# Fitting a nanobody to a muconolactone isomerase domain

The surface this nanobody covers combines a loop, neighboring strands and a helical patch, with charged and nonpolar side chains side by side. It belongs to a muconolactone isomerase domain-containing protein from Actinomycetota.

Target sequence: MEFLVLSERDLVNFSLADFEPYIPGETNTIRRLYGEGKVRNIWLRGDTRGVCFILEAQDAAEAQAIIDALPLAQAKMSSFQLIPLNPYGGFAQQQ

Starting nanobody: QVQLQESGGGLVQPGGSLRLSCAASGFTFSTYEMNWVRQAPGEGREWVSSIMFNGKKKYYADSVKGRFTIARDNVKNTLYLLMDSLKSDDTAVYYCARTDIRLGYGSLDFDSWGQGTQVTVSS

The two are predicted to dock like this:
């Protein structure tokens, strides 16, 4: 199953500088998940400090477990929204 | 070819106000996160504020929250900093800076800077 993940840094309780020590670990974890086929696409958000990525998982519980293992999630320095995605059916002929 | 040019600095008394402007050219301003960064004499650079591409998300350092307002005009390609209730600790050169999107989460790295405008707060 595919899930849309939207993340946002907590810049109410943390400064931008507080994130610097976590960036290498976060980047390395995302690189590993990409190599395993679990992260399909990832983009920086232009609307807020965060990322948008497509996550491949068997179900929502596995998807959430992968998110919870991210360094910024473990540190409680970012929030994450998990949205299940379904195939777009609008191109199929209707009866 | 990226050009950032700050203006509006000057000498002001404590409690006063200033409005800084930054004219941007040589890139698609409306798609970039933009920042103000300051440097006091003998100090390192201090991030002050950021604004996302559409102006809807704004971020401030704790030292300026409630006193400074960042804004942008994507038609005029201009970034602003409205500075109220100025203190002597706000004395610095203020730089307009573009976020370096090549480095991921926008660590405090910036790929383009203006020349800066001096703000001096003294009685």
């Amino acid at each position: 199953m595919e899930f849309l993940v939207l993340s946002e840094r907590d810049l109410v309780n943390f400064s931008l500088a507080d994130f610097e020590p976590y960036i290498p670990g976060e980047t390395n974890t995302i690189r590993r998940l990409y190599g395993e086929g679990k992260v399909r696409n990832i983009w920086l958000r232009g609307d807020t400090r965060g990322v948008c990525f497509i996550l491949e998982a068997q179900d929502a519980a596995e998807a959430q477990a992968i998110i919870d293992a991210l360094p910024l999630a473990q540190a409680k320095m970012s929030s994450f929204q998990l949205i299940p995605l379904n195939p777009y059916g609008g191109f199929a002929q209707q009866q | 070819q990226v050009q950032l040019q700050e203006s509006g600095g000057g000498l002001v008394q404590p409690g006063g106000s200033l409005r800084l402007s930054c004219a941007a050219s040589g890139f698609t301003f409306s798609t970039y996160e933009m920042n103000w960064v300051r440097q006091a004499p003998g100090e390192g650079r201090e991030w002050v504020s950021s604004i996302m591409f559409n102006g809807k998300k704004k971020y401030y350092a704790d030292s300026v929250k409630g006193r400074f307002t960042i804004a942008r005009d994507n038609v005029k390609n201009t970034l602003y900093l409205l500075m109220d209730s100025l203190k002597s600790d706000d004395t610095a050169v203020y730089y307009c800076a573009r976020t370096d999107i090549r480095l991921g989460y926008g660590s405090l790295d910036f790929d383009s800077w203006g020349q800066g405008t001096q703000v001096t707060v003294s009685s």

All structures and binding changes here are computed, not measured. Residues are numbered sequentially along each chain, without an antibody numbering scheme. Each design modifies the working design, the best so far, and is compared with it.

## CDR3 and the contacts around the target loop

Is L103R an improvement over the starting nanobody?

Result: Yes, a predicted improvement. In CDR3, L103 has no stable target contact, and arginine only grazes target L44, so the contacts do not explain the gain. L103R enters the working design.

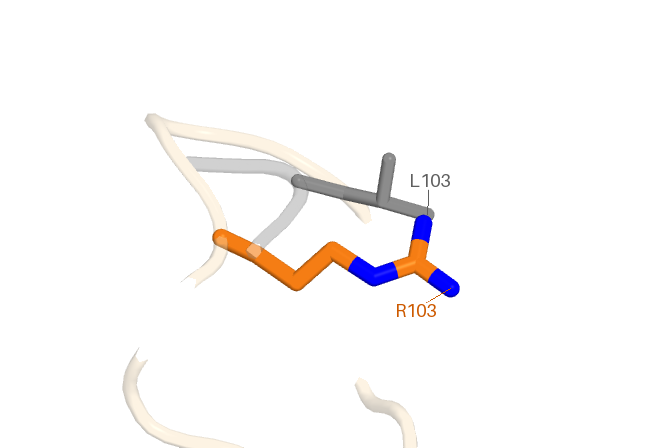
L103R, with the old side chain gray and the new orange; target residues, blue in other close-ups, are too distant to appear. Each close-up shows one of several predicted models, with close polar atoms joined by dashes; only those that persist from model to model count as bonds in the text.

Would Y59F with R103Y hurt the binder's grip?

Result: Yes, it is expected to weaken binding. In CDR2, Y59 rests against target L11 and R49 and hydrogen-bonds to T48. Phenylalanine lacks the hydroxyl for that bond, but the new pose is uncertain and R103Y may contribute.

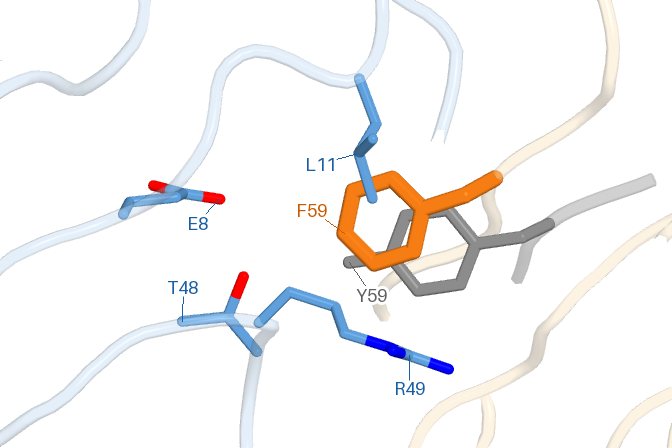
Y59F beside target E8, L11, T48 and R49.

What is the binding verdict on S50Y with F53N?

Result: Unfavorable, with much weaker predicted binding. Binder S50 hydrogen-bonds to target R49, while F53 covers target G46 and D47. Tyrosine may crowd the first site and asparagine cover the second poorly, though no reliable pose emerges.

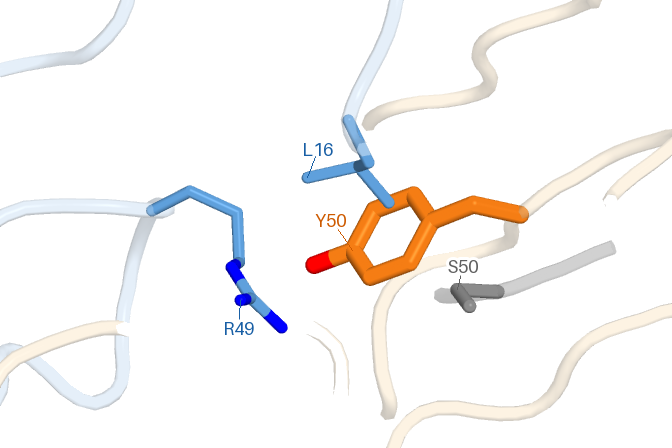
S50Y beside target L16 and R49.

Does R103I with Y105K improve on the working design?

Result: No, it is a predicted step backward. Binder R103 skims target L44, and Y105 lies against target E26, I30 and V51. Lysine may suit that partly nonpolar patch poorly, but the placement is uncertain and neither substitution is isolated.

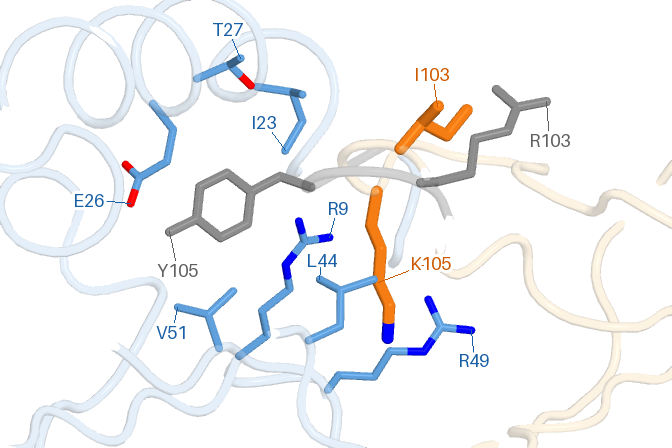
Y105K and R103I among target R9, I23, E26, T27, L44, R49 and V51.

Would M52Y loosen the binder's hold?

Result: Yes, predicted binding falls sharply. Binder M52 fits against target D47 and T48. A rigid ring may fit this loop less well than flexible methionine, although the variant cannot be placed reliably.

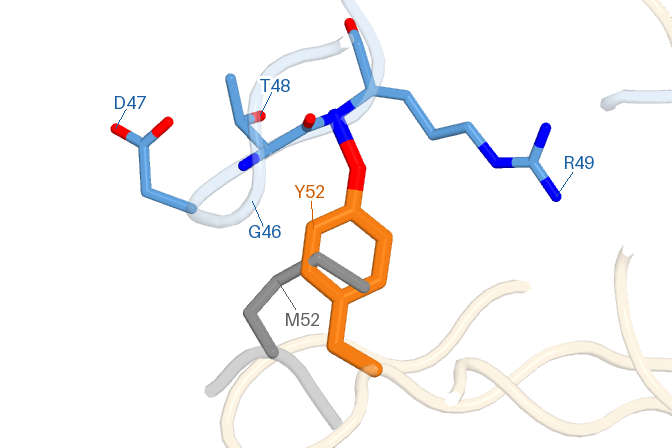
M52Y at target G46, D47, T48 and R49.

What is the verdict on N35R with Y105A?

Result: Unfavorable, with far weaker modelled binding. Binder N35 brushes target R49, so arginine could introduce repulsion. Alanine removes the ring that meets target E26, I30 and V51. Either could matter, and the pose is unresolved.

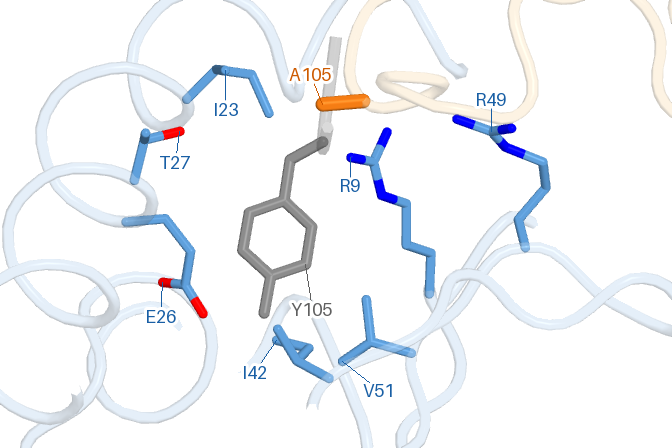
Y105A among target R9, I23, E26, T27, I42, R49 and V51.

Is M52W with R103W an improvement?

Result: No, it is a large predicted step backward. Bulky rings replace flexible binder side chains, one beside target D47 and T48, the other near L44. Crowding at 52 would agree with M52Y, but there is no dependable pose, and R103W may share responsibility.

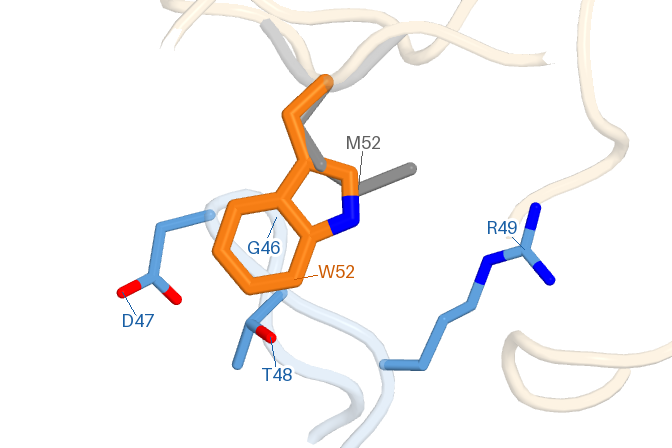
M52W laid onto the earlier design's pose, with target G46, D47, T48 and R49.

Would F53H hurt the grip?

Result: Yes, it should weaken binding, according to the prediction. Binder F53 lies over target G46 and D47. Histidine keeps a ring but is more polar, which may suit this spot less well. Its own contacts are uncertain.

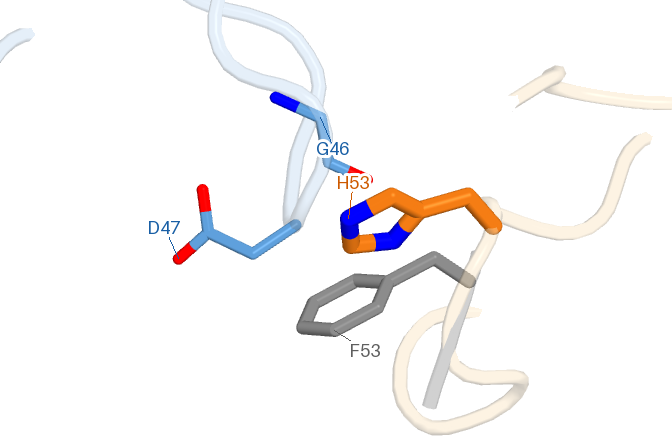
F53H beside target G46 and D47.

## The helical patch and the loop's edge

What is the verdict on I101R with Y105L?

Result: Favorable, with stronger predicted binding. Binder position 101 only grazes target L44, before and after. Y105 contacts target E26, I30 and V51, whereas leucine settles against helical I23, E26 and T27 and makes a backbone hydrogen bond to R9.

Binder S107 also gains hydrogen bonds with target R9, E20 and R49, the latter two involving backbone. This suggests that CDR3 reseats, though neither substitution alone can be credited. Both join L103R in the working design.

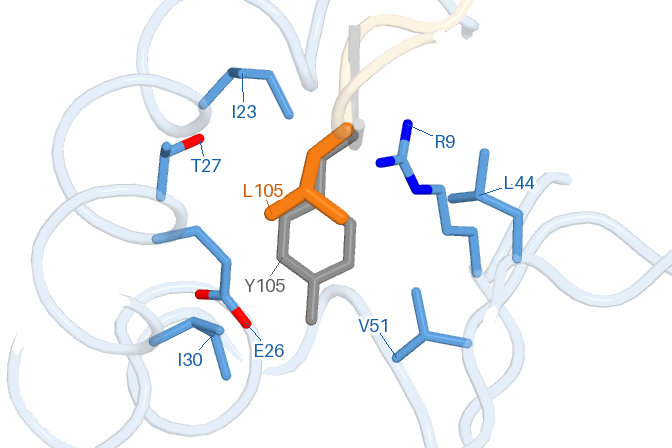
Y105L among target R9, I23, E26, T27, I30, L44 and V51.

Does F53L with G106N improve on the working design?

Result: Yes, modelled binding improves. Binder F53 rests on target G46 and D47; leucine keeps the G46 contact and adds a hydrogen bond between their backbones. Binder position 106 stays at the fringe of target E20 and I23.

Elsewhere, binder M52 reaches target G46 and binder Y59 bonds to the backbone of target R49, while S107 loses its backbone bonds. A closer fit along the loop may outweigh that loss, but the substitutions' effects cannot be separated. Both are kept.

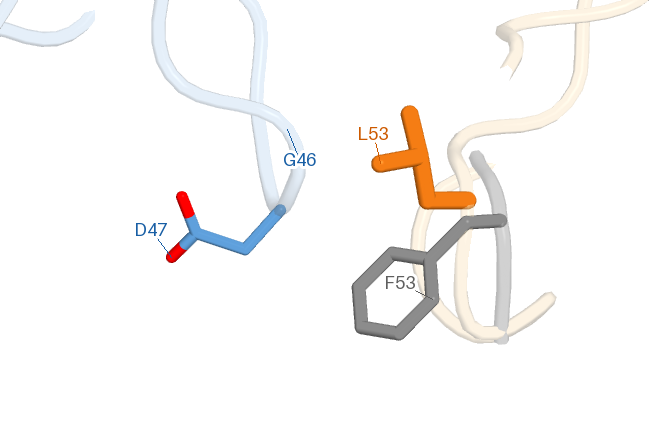
F53L beside target G46 and D47.

Would S107L hurt the grip?

Result: No, it is predicted to improve it. Binder S107 hydrogen-bonds to target R9, whereas leucine nestles against R9, L16 and R49. Arginine's carbon stem offers packing surface, so nonpolar burial plausibly repays the lost bond. S107L is carried forward.

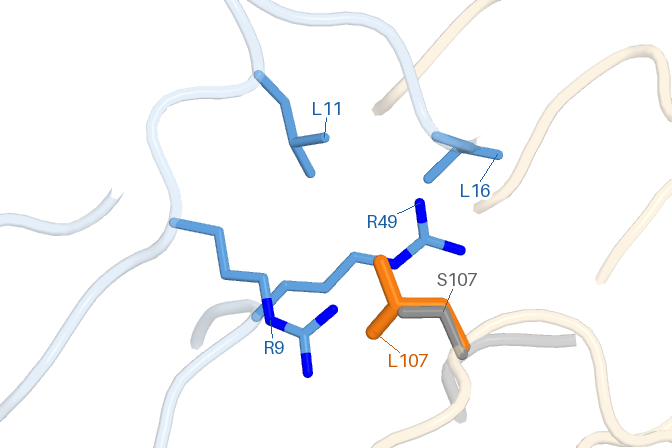
S107L among target R9, L11, L16 and R49.

What is the verdict on N35D with L105W?

Result: Unfavorable, with much weaker computed binding. Binder D35 turns a faint contact with target R49 into a salt bridge. W105 keeps leucine's contacts and extends to target T27, I30, I42, V51 and L72. These added contacts do not explain the loss; strain or the cost of burying a charge might.

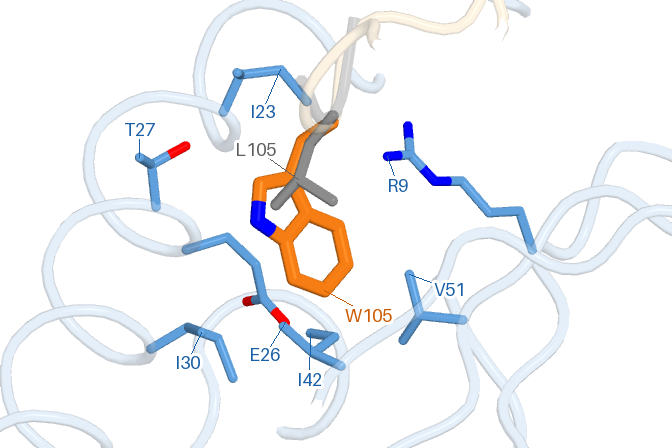
L105W among target R9, I23, E26, T27, I30, I42 and V51.

## The target stretch from L44 to R49

Is Y59N an improvement?

Result: No, it is a major predicted setback. Binder Y59 leans on target L11 and R49 and hydrogen-bonds to T48 and the R49 backbone. Asparagine offers only a bond to R49, and binder K57 loses its packing against target T48. The shorter side chain apparently cannot span the site.

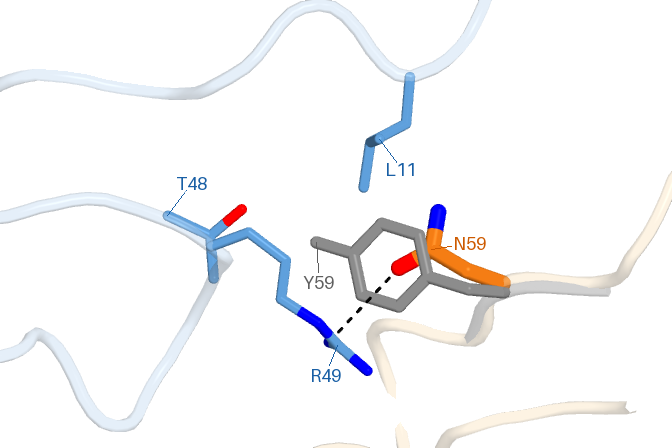
Y59N beside target L11, T48 and R49.

Would R103D weaken the binder's hold?

Result: Yes, severely, in the model. In the working design, R103 now lies against target L44, while aspartate finds no lasting partner. Lost reach, reversed charge or both may be responsible.

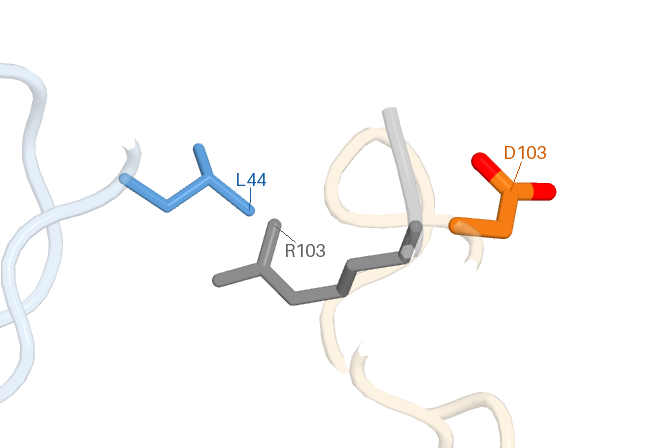
R103D near target L44.

What is the verdict on Y59E?

Result: Unfavorable, with far weaker predicted binding. Glutamate still contacts target L11 and R49 and forms a salt bridge with R49, but tyrosine's hydrogen bonds disappear. Binder K57 also loses its packing on target T48, and binder R103 approaches the like-charged R49. The new charge pair seems insufficient compensation.

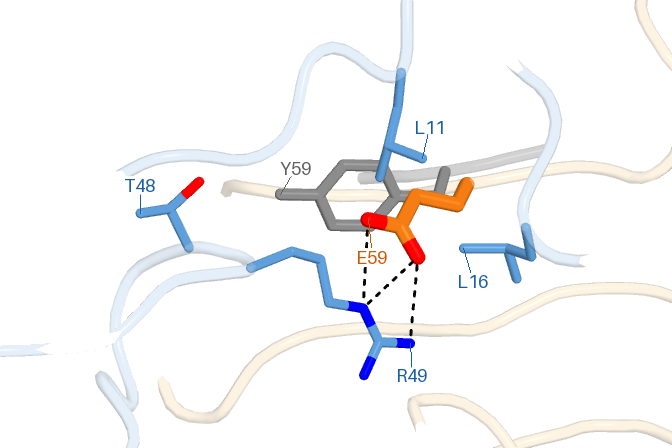
Y59E beside target L11, L16, T48 and R49.

Does N35Q with L53H improve on the working design?

Result: No, computed binding takes a large step backward. Binder position 35 loses its faint contact with target R49. H53 bonds to the backbone of target G46, but leucine's packing and backbone-to-backbone bond are gone. This echoes F53H, although N35Q may contribute.

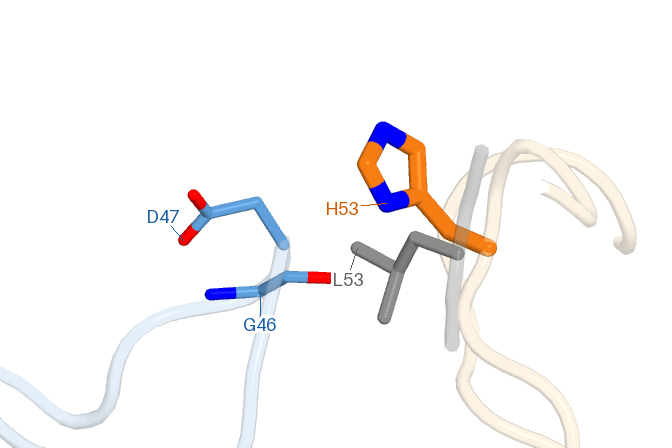
L53H beside target G46 and D47.

Would M52Y hurt the grip of the current working design?

Result: Yes, predicted binding again drops steeply. Tyrosine retains methionine's contacts with target G46, D47 and T48, reaches R49 and bonds to the T48 backbone. However, binder L53 loses its backbone bond to target G46, suggesting that the ring disturbs its neighbor's fit.

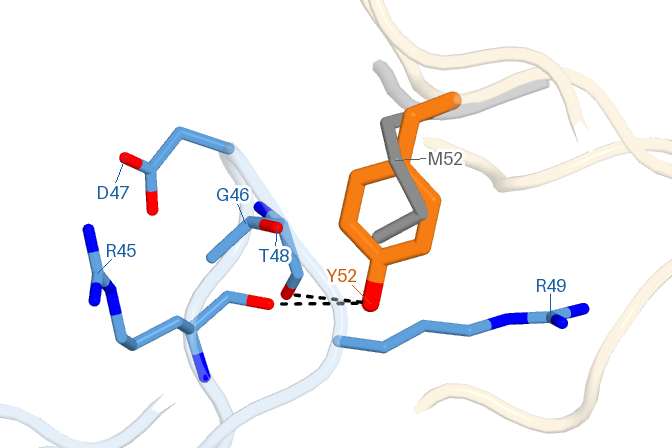
M52Y at target R45, G46, D47, T48 and R49.

What is the verdict on E33A?

Result: Unfavorable, with much weaker binding expected. In CDR1, E33 forms a salt bridge with target R49 that alanine cannot make. That loss is the likely cause, though the variant's pose is uncertain.

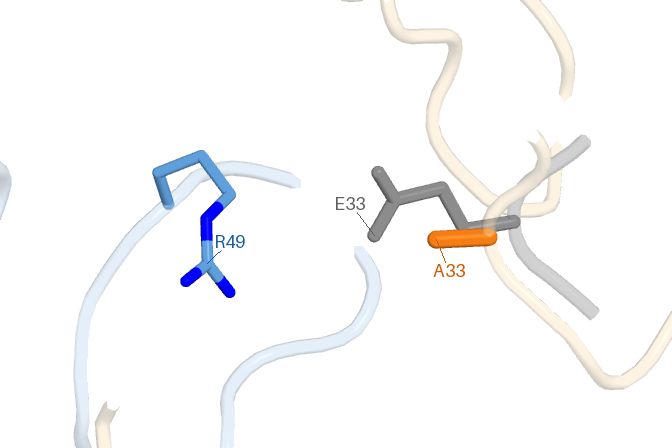
E33A near target R49.

## The whole interface

The best design carries F53L, I101R, L103R, Y105L, G106N and S107L. It is predicted to bind far better than the start, and its interface is modelled with confidence.

Final nanobody: QVQLQESGGGLVQPGGSLRLSCAASGFTFSTYEMNWVRQAPGEGREWVSSIMLNGKKKYYADSVKGRFTIARDNVKNTLYLLMDSLKSDDTAVYYCARTDRRRGLNLLDFDSWGQGTQVTVSS

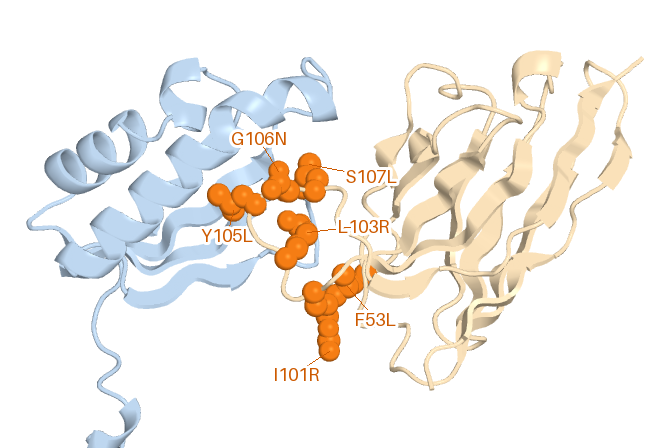
The final complex, with the target pale blue, the binder pale orange and side chains that differ from the start as orange spheres.

The predictions favor a binder that surrounds target R49, with an acidic E33, a hydrogen-bonding S50 and a tyrosine at 59 supplying both ring and hydroxyl. Along the target loop, they favor flexible M52 and nonpolar L53, with its backbone bond to target G46 intact. Binder K57 pairs with target E8, and binder W47 and L108 cover target L16, though these positions are untested.

In CDR3, they favor a long, positive side chain at 103 and leucine at 107. Leucine at 105 suits the helical patch in the model, but its gain is shared with I101R, as that of F53L is with G106N.

The predictions argue against aromatic bulk at 52, histidine at 53, short polar or acidic replacements at 59, aspartate at 103 and removing the acid at 33. They also caution against choosing a substitution for its added contacts alone, since a new salt bridge or larger ring can come with a poorer overall fit.